Designing a minibinder against a universal stress protein from Actinomycetes

Target sequence: MPQIILVGVDGSDSSRRAAETAASLAASTGATLHVMMAAEDRDRPAEGQYVGDVRIQSRAEAIATEIADALEGTAPNVQASPAHGKPADALVQVATDIGADLIVVGNRRVQGIGRLLGSVASDVAQHAPCDVYIVKTV

Starting binder: SKMDKEKMRKILRKIFKKLKIKGRFRVREKKNGKLLVKIESDSGETLLALVPPNGEIESAYAEGRLNDVVEELSKEVKKVLQ

Co-folded model of the target and the binder:
């Protein structure tokens, strides 16, 4: 049974549904759930910036925090943190760093490429250091 | 003293009036005692902040003019907890 589950989100309703599935798995197994979103270049904030004494979060960190907060009623221990870089690379790296037993991602489709998995799900499935659960959200 | 939902709502109402913010806010208490503060302006700008019980705002995200709210929030929390 997994003890540490990592779910990747991107702020879409589809990724939120994947996170809900991950929370249900965490609840049934007693695992800790980590919610993360990788910061993309166009949404990248000035990391380490302050307004007064307050550290400024990235948009990715804010979305992950909001999702983790919403899942506290479902899963026993939910954590959120940002990650940087390409989403699939970030998921693989964080999974390695925290010793994740399972990575959960949605099955985001790319129109015009038939039944191809989204690039994040495909890359994670190929390179992950652990089992990958791809949630059918579309 | 401890920062709680009622004190935070009072602070936010004061800031909305002072800065003439048009929108709404929501304050939720997390399991660990931290407050999650959300603001959504009528123009669609958002703010999210994590405020531990000691009032030292842990981190914030804010769009556009709501960055002014972050600065005021830090000041007001310090005043309330003195």

All structures and binding effects described here come from computation, and none has been measured.

Problem 1. The starting binder is our first template, the best design so far. Its loop residue K31 rests against target E72 and hydrogen-bonds to it. What does K31T do?

Solution. Predicted binding is unchanged. Threonine also hydrogen-bonds to E72, so the long lysine seems unnecessary. The template keeps K31.

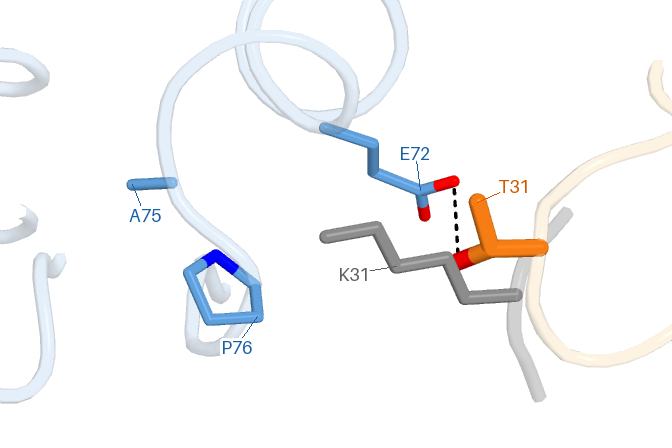
Binder substitution K31T near target E72, A75 and P76, with the old side chain gray, the new one orange and target residues blue. The close-ups each come from a single predicted structure, whose polar contacts are dashed; only those that persist from model to model count as bonds in the text.

Problem 2. Y61, on the binder's fourth strand, lies against target Q57, S58, R59 and A62. How does Y61G fare?

Solution. Predicted binding is far weaker, and Y61 stays. The model can no longer place the binder reliably. Glycine removes a broad contact surface and may also loosen the strand.

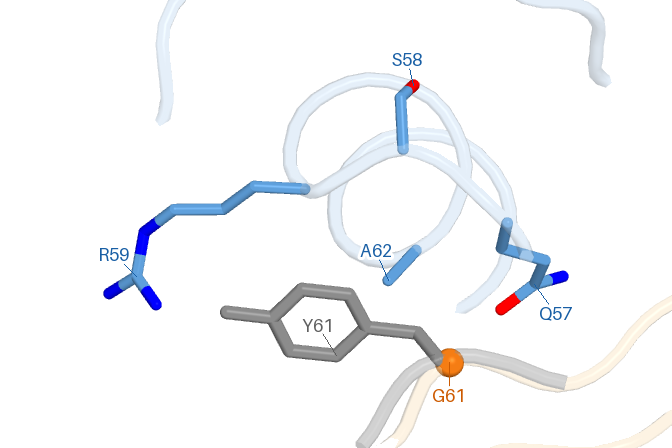
Y61G with target Q57, S58, R59 and A62.

Problem 3. On the binder's first strand, K30 forms salt bridges with target D69 and E72. On its third, L50 touches target T65. What follows from K30I with L50F?

Solution. The pair is predicted to be harmless, but is not adopted. I30 touches D69 without pairing charges, F50 spreads over target A62, T65 and E66, and binder K34 now bridges to D69. These gains may offset the lost salt bridges.

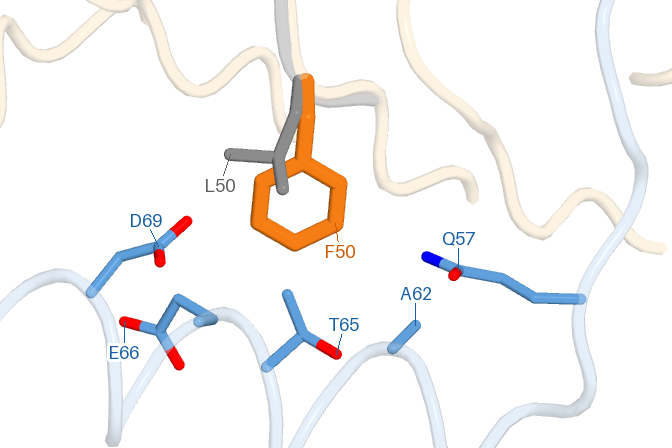
L50F, with the old binder laid onto the new pose, near target A62, T65, E66 and D69.

Problem 4. Binder loop residue E58 only grazes target R55. What is the effect of E58K?

Solution. The modelled interaction gets stronger, and this variant becomes the template. K58 makes a backbone-to-backbone hydrogen bond with R55. Elsewhere, binder K30 gains a salt bridge to target E66, and binder N32 and K34 engage target D69, while Y61 loses contact with Q57. Since the new bond uses no side-chain atoms, lysine may act indirectly, by shifting the loop or complementing an acidic target.

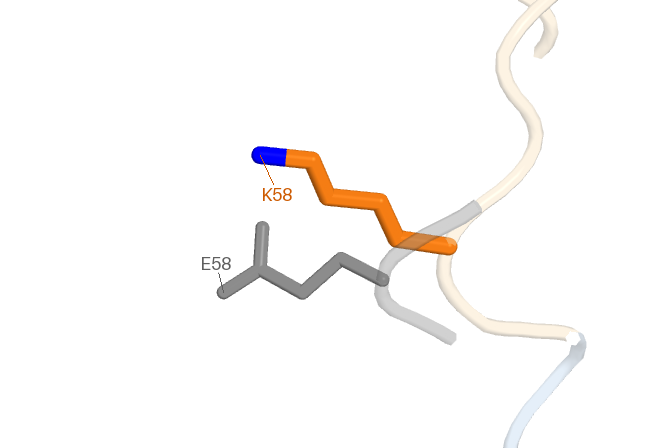
E58K, with no target residue close enough to be drawn.

Problem 5. M8, in the binder's first helix, has no consistent target contact, while L50 now touches target T65, E66 and D69. What happens with M8L and L50R?

Solution. Expected affinity holds level, and the template stands. L8 also stays out of the interface. R50 keeps T65 and forms a salt bridge with D69, perhaps compensating for lost contacts from binder K30 to E66 and from N32 and K34 to D69.

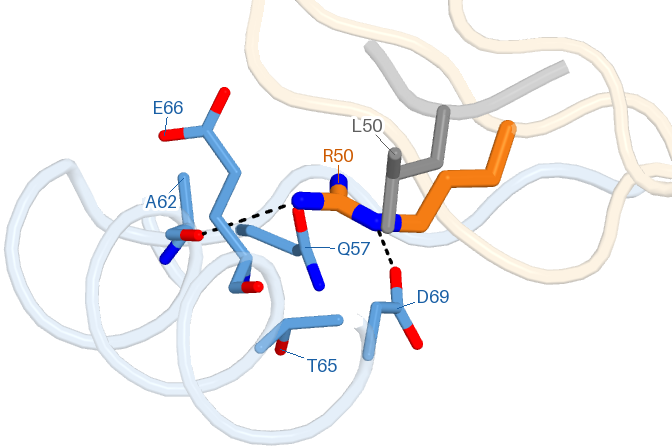
L50R near target T65, E66 and D69.

Problem 6. Binder K30 forms salt bridges with target E66 and D69, and K34, on the second strand, pairs with D69 too. What do K30E and K34E do together?

Solution. They are expected to reduce affinity, so both lysines stay. E30 hardly reaches the target, and E34 puts a negative charge beside D69. Trading attraction for repulsion at this acidic helix is the likely cause, though the two effects cannot be separated.

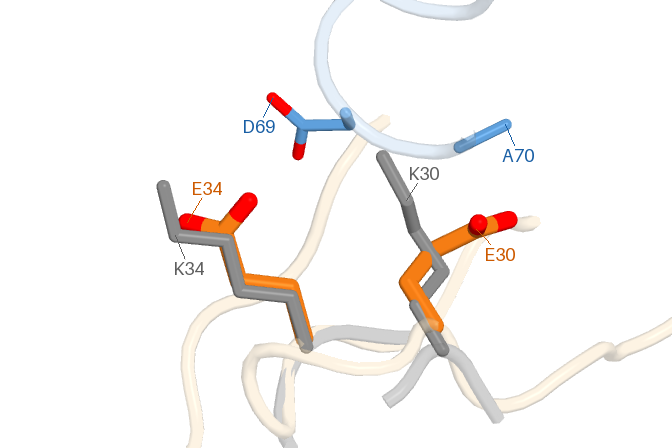
K30E and K34E, with the old binder laid onto the new pose, near target D69 and A70.

Problem 7. V70, in the binder's second helix, nestles against target V51 and V54. How does V70T fare?

Solution. It is predicted to be harmless, and V70 is retained. Threonine loses V51 but keeps V54, and its valine-like shape probably makes the added hydroxyl tolerable.

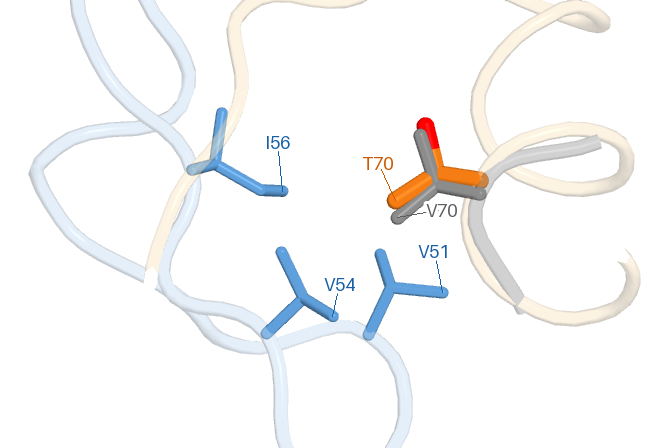
V70T with target V51, V54 and I56.

Problem 8. In the present template, binder Y61 lies against target S58 and R59. What does Y61F do?

Solution. Predicted binding is stronger, and F61 enters the template. The ring keeps the same partners, and binder E63 gains a salt bridge with R59. The hydroxyl appears dispensable, and removing it may let the neighboring side chains settle more favorably.

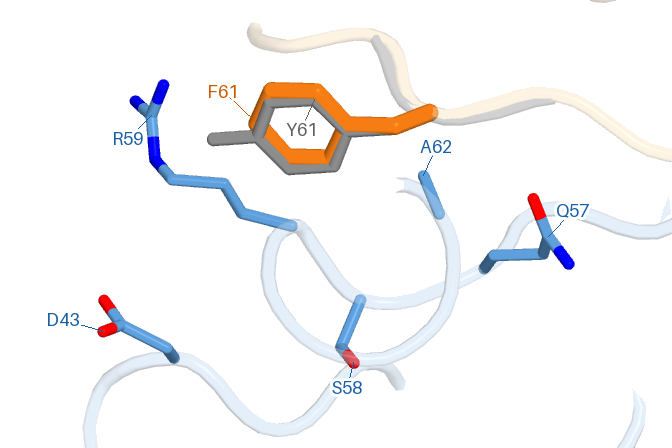
Y61F with target D43, Q57, S58, R59 and A62.

Problem 9. In the binder's loops, N32 hydrogen-bonds to target D69 and I57 touches target V54. What follows from N32Q with I57V?

Solution. This variant is less likely to bind, by the model, and is set aside. V57 still touches V54, but Q32 loses D69 and only brushes target E72. Salt bridges from binder R28 to E66 and K30 to D69 also disappear. A poorer fit along the acidic helix may be responsible, but neither substitution is tested alone.

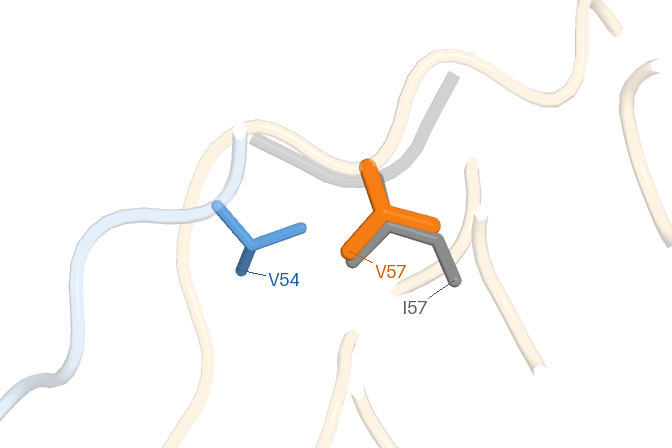
I57V beside target V54.

Problem 10. Binder loop residue S59 touches target R55 and Q57 and hydrogen-bonds to the latter. What is the effect of S59E?

Solution. The modelled interaction is about as strong as before, so S59 remains. Glutamate preserves those contacts and adds a salt bridge to R55, but it also approaches target E61. Attraction and repulsion plausibly cancel.

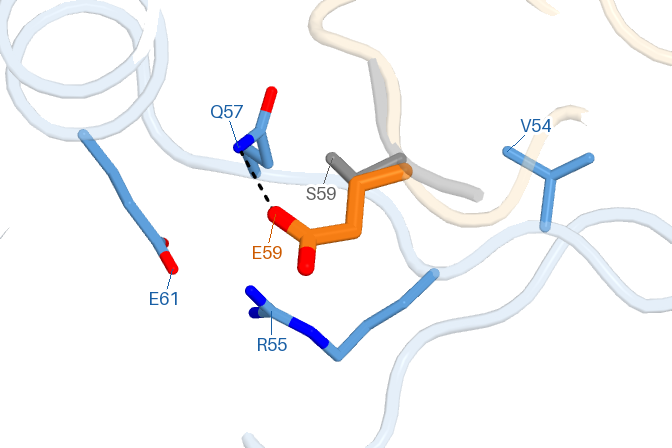
S59E with target V54, R55, Q57 and E61.

Problem 11. R28, on the binder's first strand, forms a salt bridge with target E66. What happens with R28K?

Solution. Predicted binding stays level, and the template is unchanged. The shorter lysine makes no lasting target contact, suggesting that this bridge contributes little.

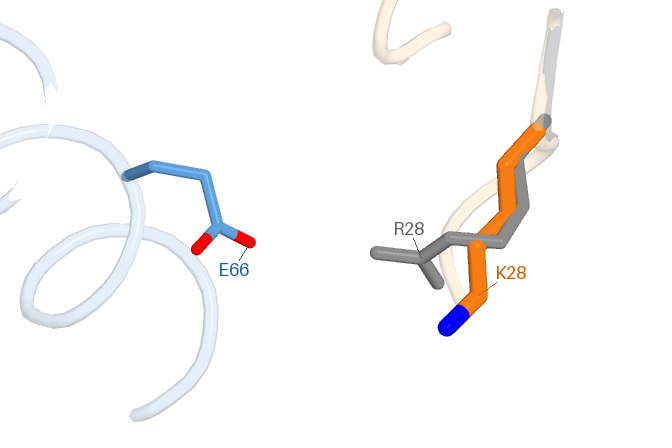
R28K near target E66.

Problem 12. Binder R28 therefore still pairs with target E66. What does R28L do?

Solution. It too is predicted to be harmless and is not adopted. Leucine has neither a positive charge nor a stable target contact. The charge here seems optional, perhaps because binder K30 also pairs with E66.

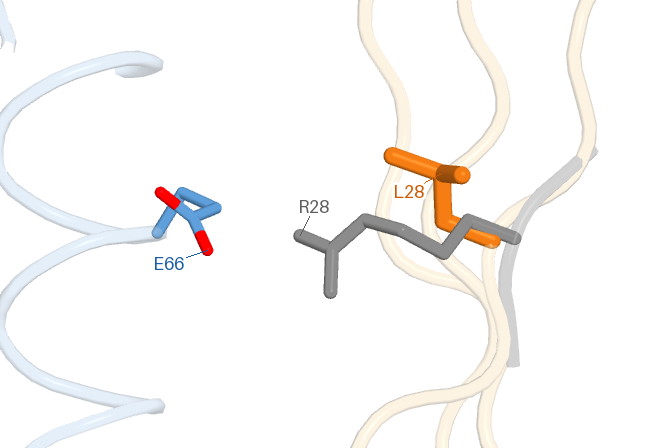
R28L near target E66.

Problem 13. Binder F61 contacts target S58 and R59, and E71, in the binder's second helix, touches target V51. How do F61W and E71D fare?

Solution. The pair is predicted to be harmful and is dropped. W61 keeps its partners and reaches target R44, and D71 still touches V51, but the bridge from binder E63 to R59 disappears. The larger ring may disturb its surroundings, although the shorter acid could also be responsible.

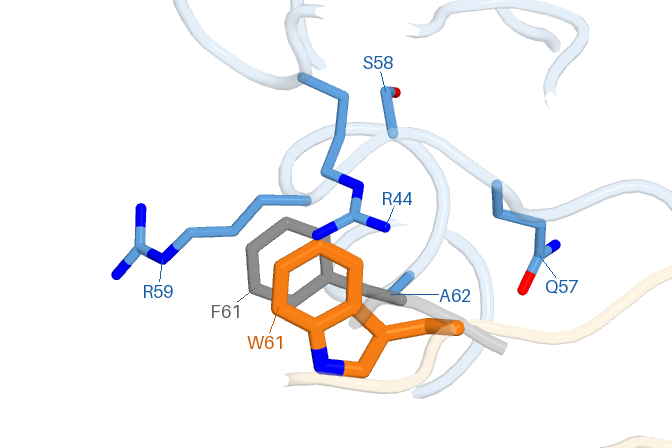
F61W with target R44, S58, R59 and A62.

Problem 14. Binder L50 sits against T65, E66 and D69 on the target helix. What is the effect of L50I?

Solution. The modelled interaction gets weaker, so leucine stays. Of those partners I50 keeps only T65, and binder K30 loses E66 while N32 and K34 lose contacts with D69. Isoleucine branches close to the backbone and may fit poorly here. The arginine variant lost the same neighboring contacts, but had its own bridge to D69 to compensate.

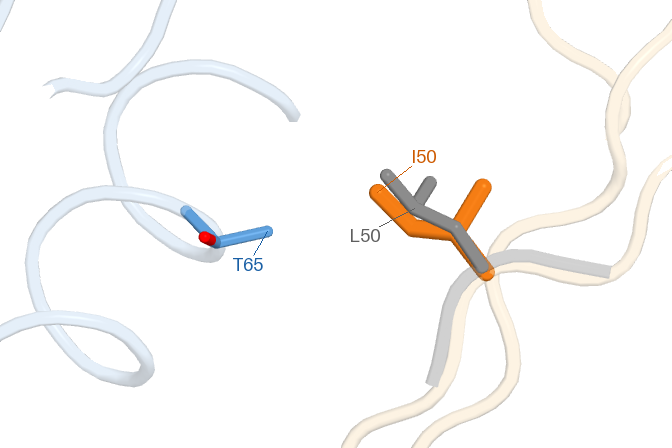
L50I, with the old binder laid onto the new pose, beside target T65.

Problem 15. Binder K30 pairs with target E66 and D69, while L48, on the third strand, touches target A62 and I63. What follows from K30I with L48Y?

Solution. Predicted binding is weaker, and neither substitution is kept. I30 only skims D69, Y48 scarcely meets target R59 and A62, and binder N32 and S59 lose their hydrogen bonds to D69 and Q57. K30I was tolerated alongside L50F in an earlier template, so the bulky tyrosine or the different setting may matter as much as the lost charge.

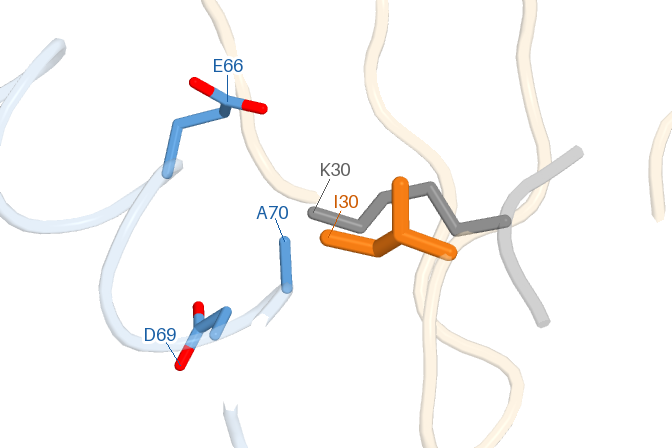
K30I near target E66, D69 and A70.

Problem 16. E63, on the binder's fourth strand, forms a salt bridge with target R59. What does E63R do?

Solution. Expected affinity is about the same, and E63 stays. Arginine hydrogen-bonds to the backbone of target D43 instead, while binder T46 loses its bond to R59. The salt bridge seems replaceable, which cautions against making it the whole explanation for Y61F.

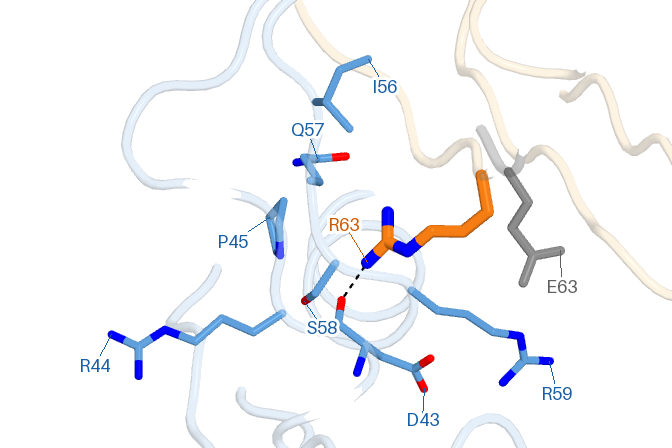
E63R with target D43, R44 and R59 among the residues drawn.

Problem 17. A60, also on the binder's fourth strand, makes backbone hydrogen bonds with the backbone of target R55 and Q57. What happens with A60P?

Solution. The variant is far less likely to bind, by the model, and is discarded. No dependable bound arrangement emerges. Proline has no amide hydrogen to donate and restricts the backbone, so it probably breaks the pairing with the target strand.

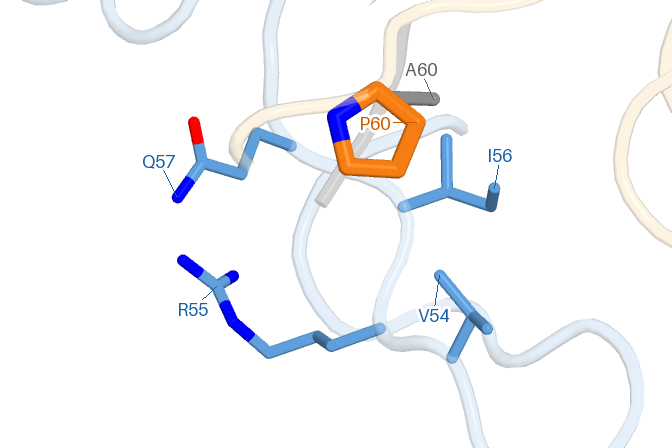
A60P with target V54, R55, I56 and Q57.

Problem 18. Binder L48 touches target A62 and I63, and N67, in the binder's second helix, touches target V51. How do L48M and N67M fare?

Solution. Together they are expected to enhance affinity, and both join the template. M48 contacts A62 and E66, while M67 reaches target A46, V51 and I56. A flexible, nonpolar side chain plausibly suits that hydrophobic patch better than asparagine, though this variant cannot divide the credit.

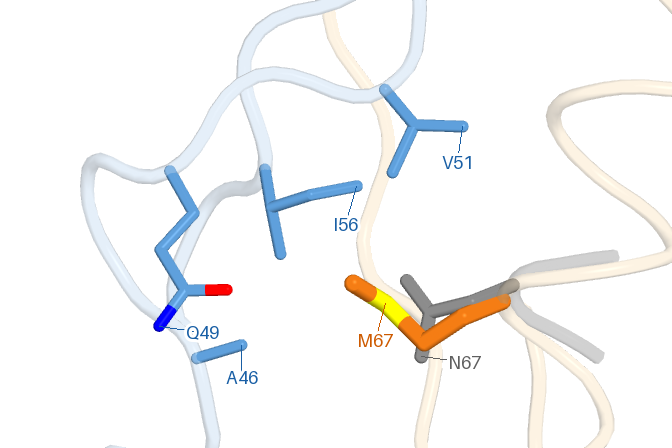
N67M with target A46, Q49, V51 and I56.

Problem 19. Binder M48 lies against target A62 and E66. What is the effect of M48D?

Solution. It is predicted to be harmless, and the template keeps M48. Aspartate makes no persistent target contact, and binder K30 loses its bridge to E66 while K34 gains one to target E72. The contacts of M48 thus appear dispensable. This hints that M67 supplied the preceding gain, although N67M is never tested alone.

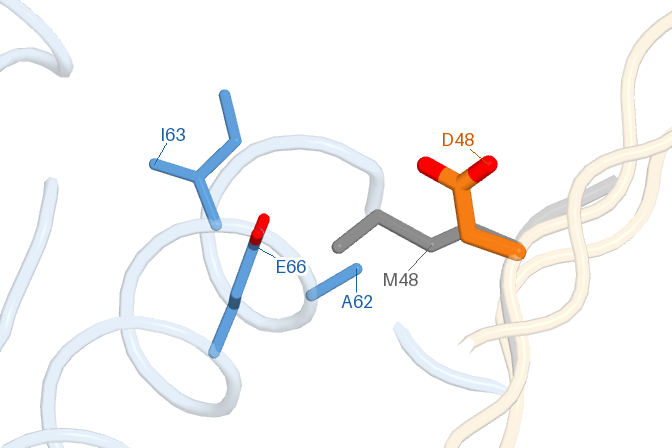
M48D near target A62, I63 and E66.

The best design overall carries L48M, E58K, Y61F and N67M. Its predicted binding is far stronger than that of the starting binder, and its interface is modelled with confidence.

Final binder: SKMDKEKMRKILRKIFKKLKIKGRFRVREKKNGKLLVKIESDSGETLMALVPPNGEIKSAFAEGRLMDVVEELSKEVKKVLQ

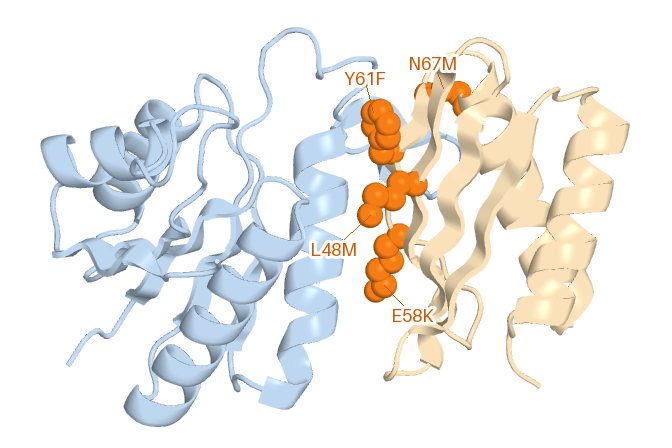
The final complex, with the target pale blue, the binder pale orange and side chains that differ from the start as orange spheres.

The predictions favor, above all, a binder whose backbone pairs with target R55 and Q57 through positions 58 and 60, with an aromatic ring at binder position 61 against target S58 and R59. Lysine is preferred to glutamate at 58, and phenylalanine to tyrosine at 61. Proline at 60 and glycine at 61 are the clearest things to avoid, and tryptophan at 61 is doubtful.

They also favor nonpolar cover for target A46, V51, V54 and I56, supplied by binder I57, M67 and V70, though threonine is tolerated at 70. Facing the acidic target residues E66 and D69, the favored arrangement has lysines at binder positions 30 and 34, asparagine at 32 and leucine at 50. Avoid making both 30 and 34 acidic, or placing isoleucine at 50. Binder positions 28, 31, 59 and 63 accept the replacements tried, and 48 accepts aspartate, although tyrosine there is suspect. An individual salt bridge can often be gained or lost with little change in predicted binding.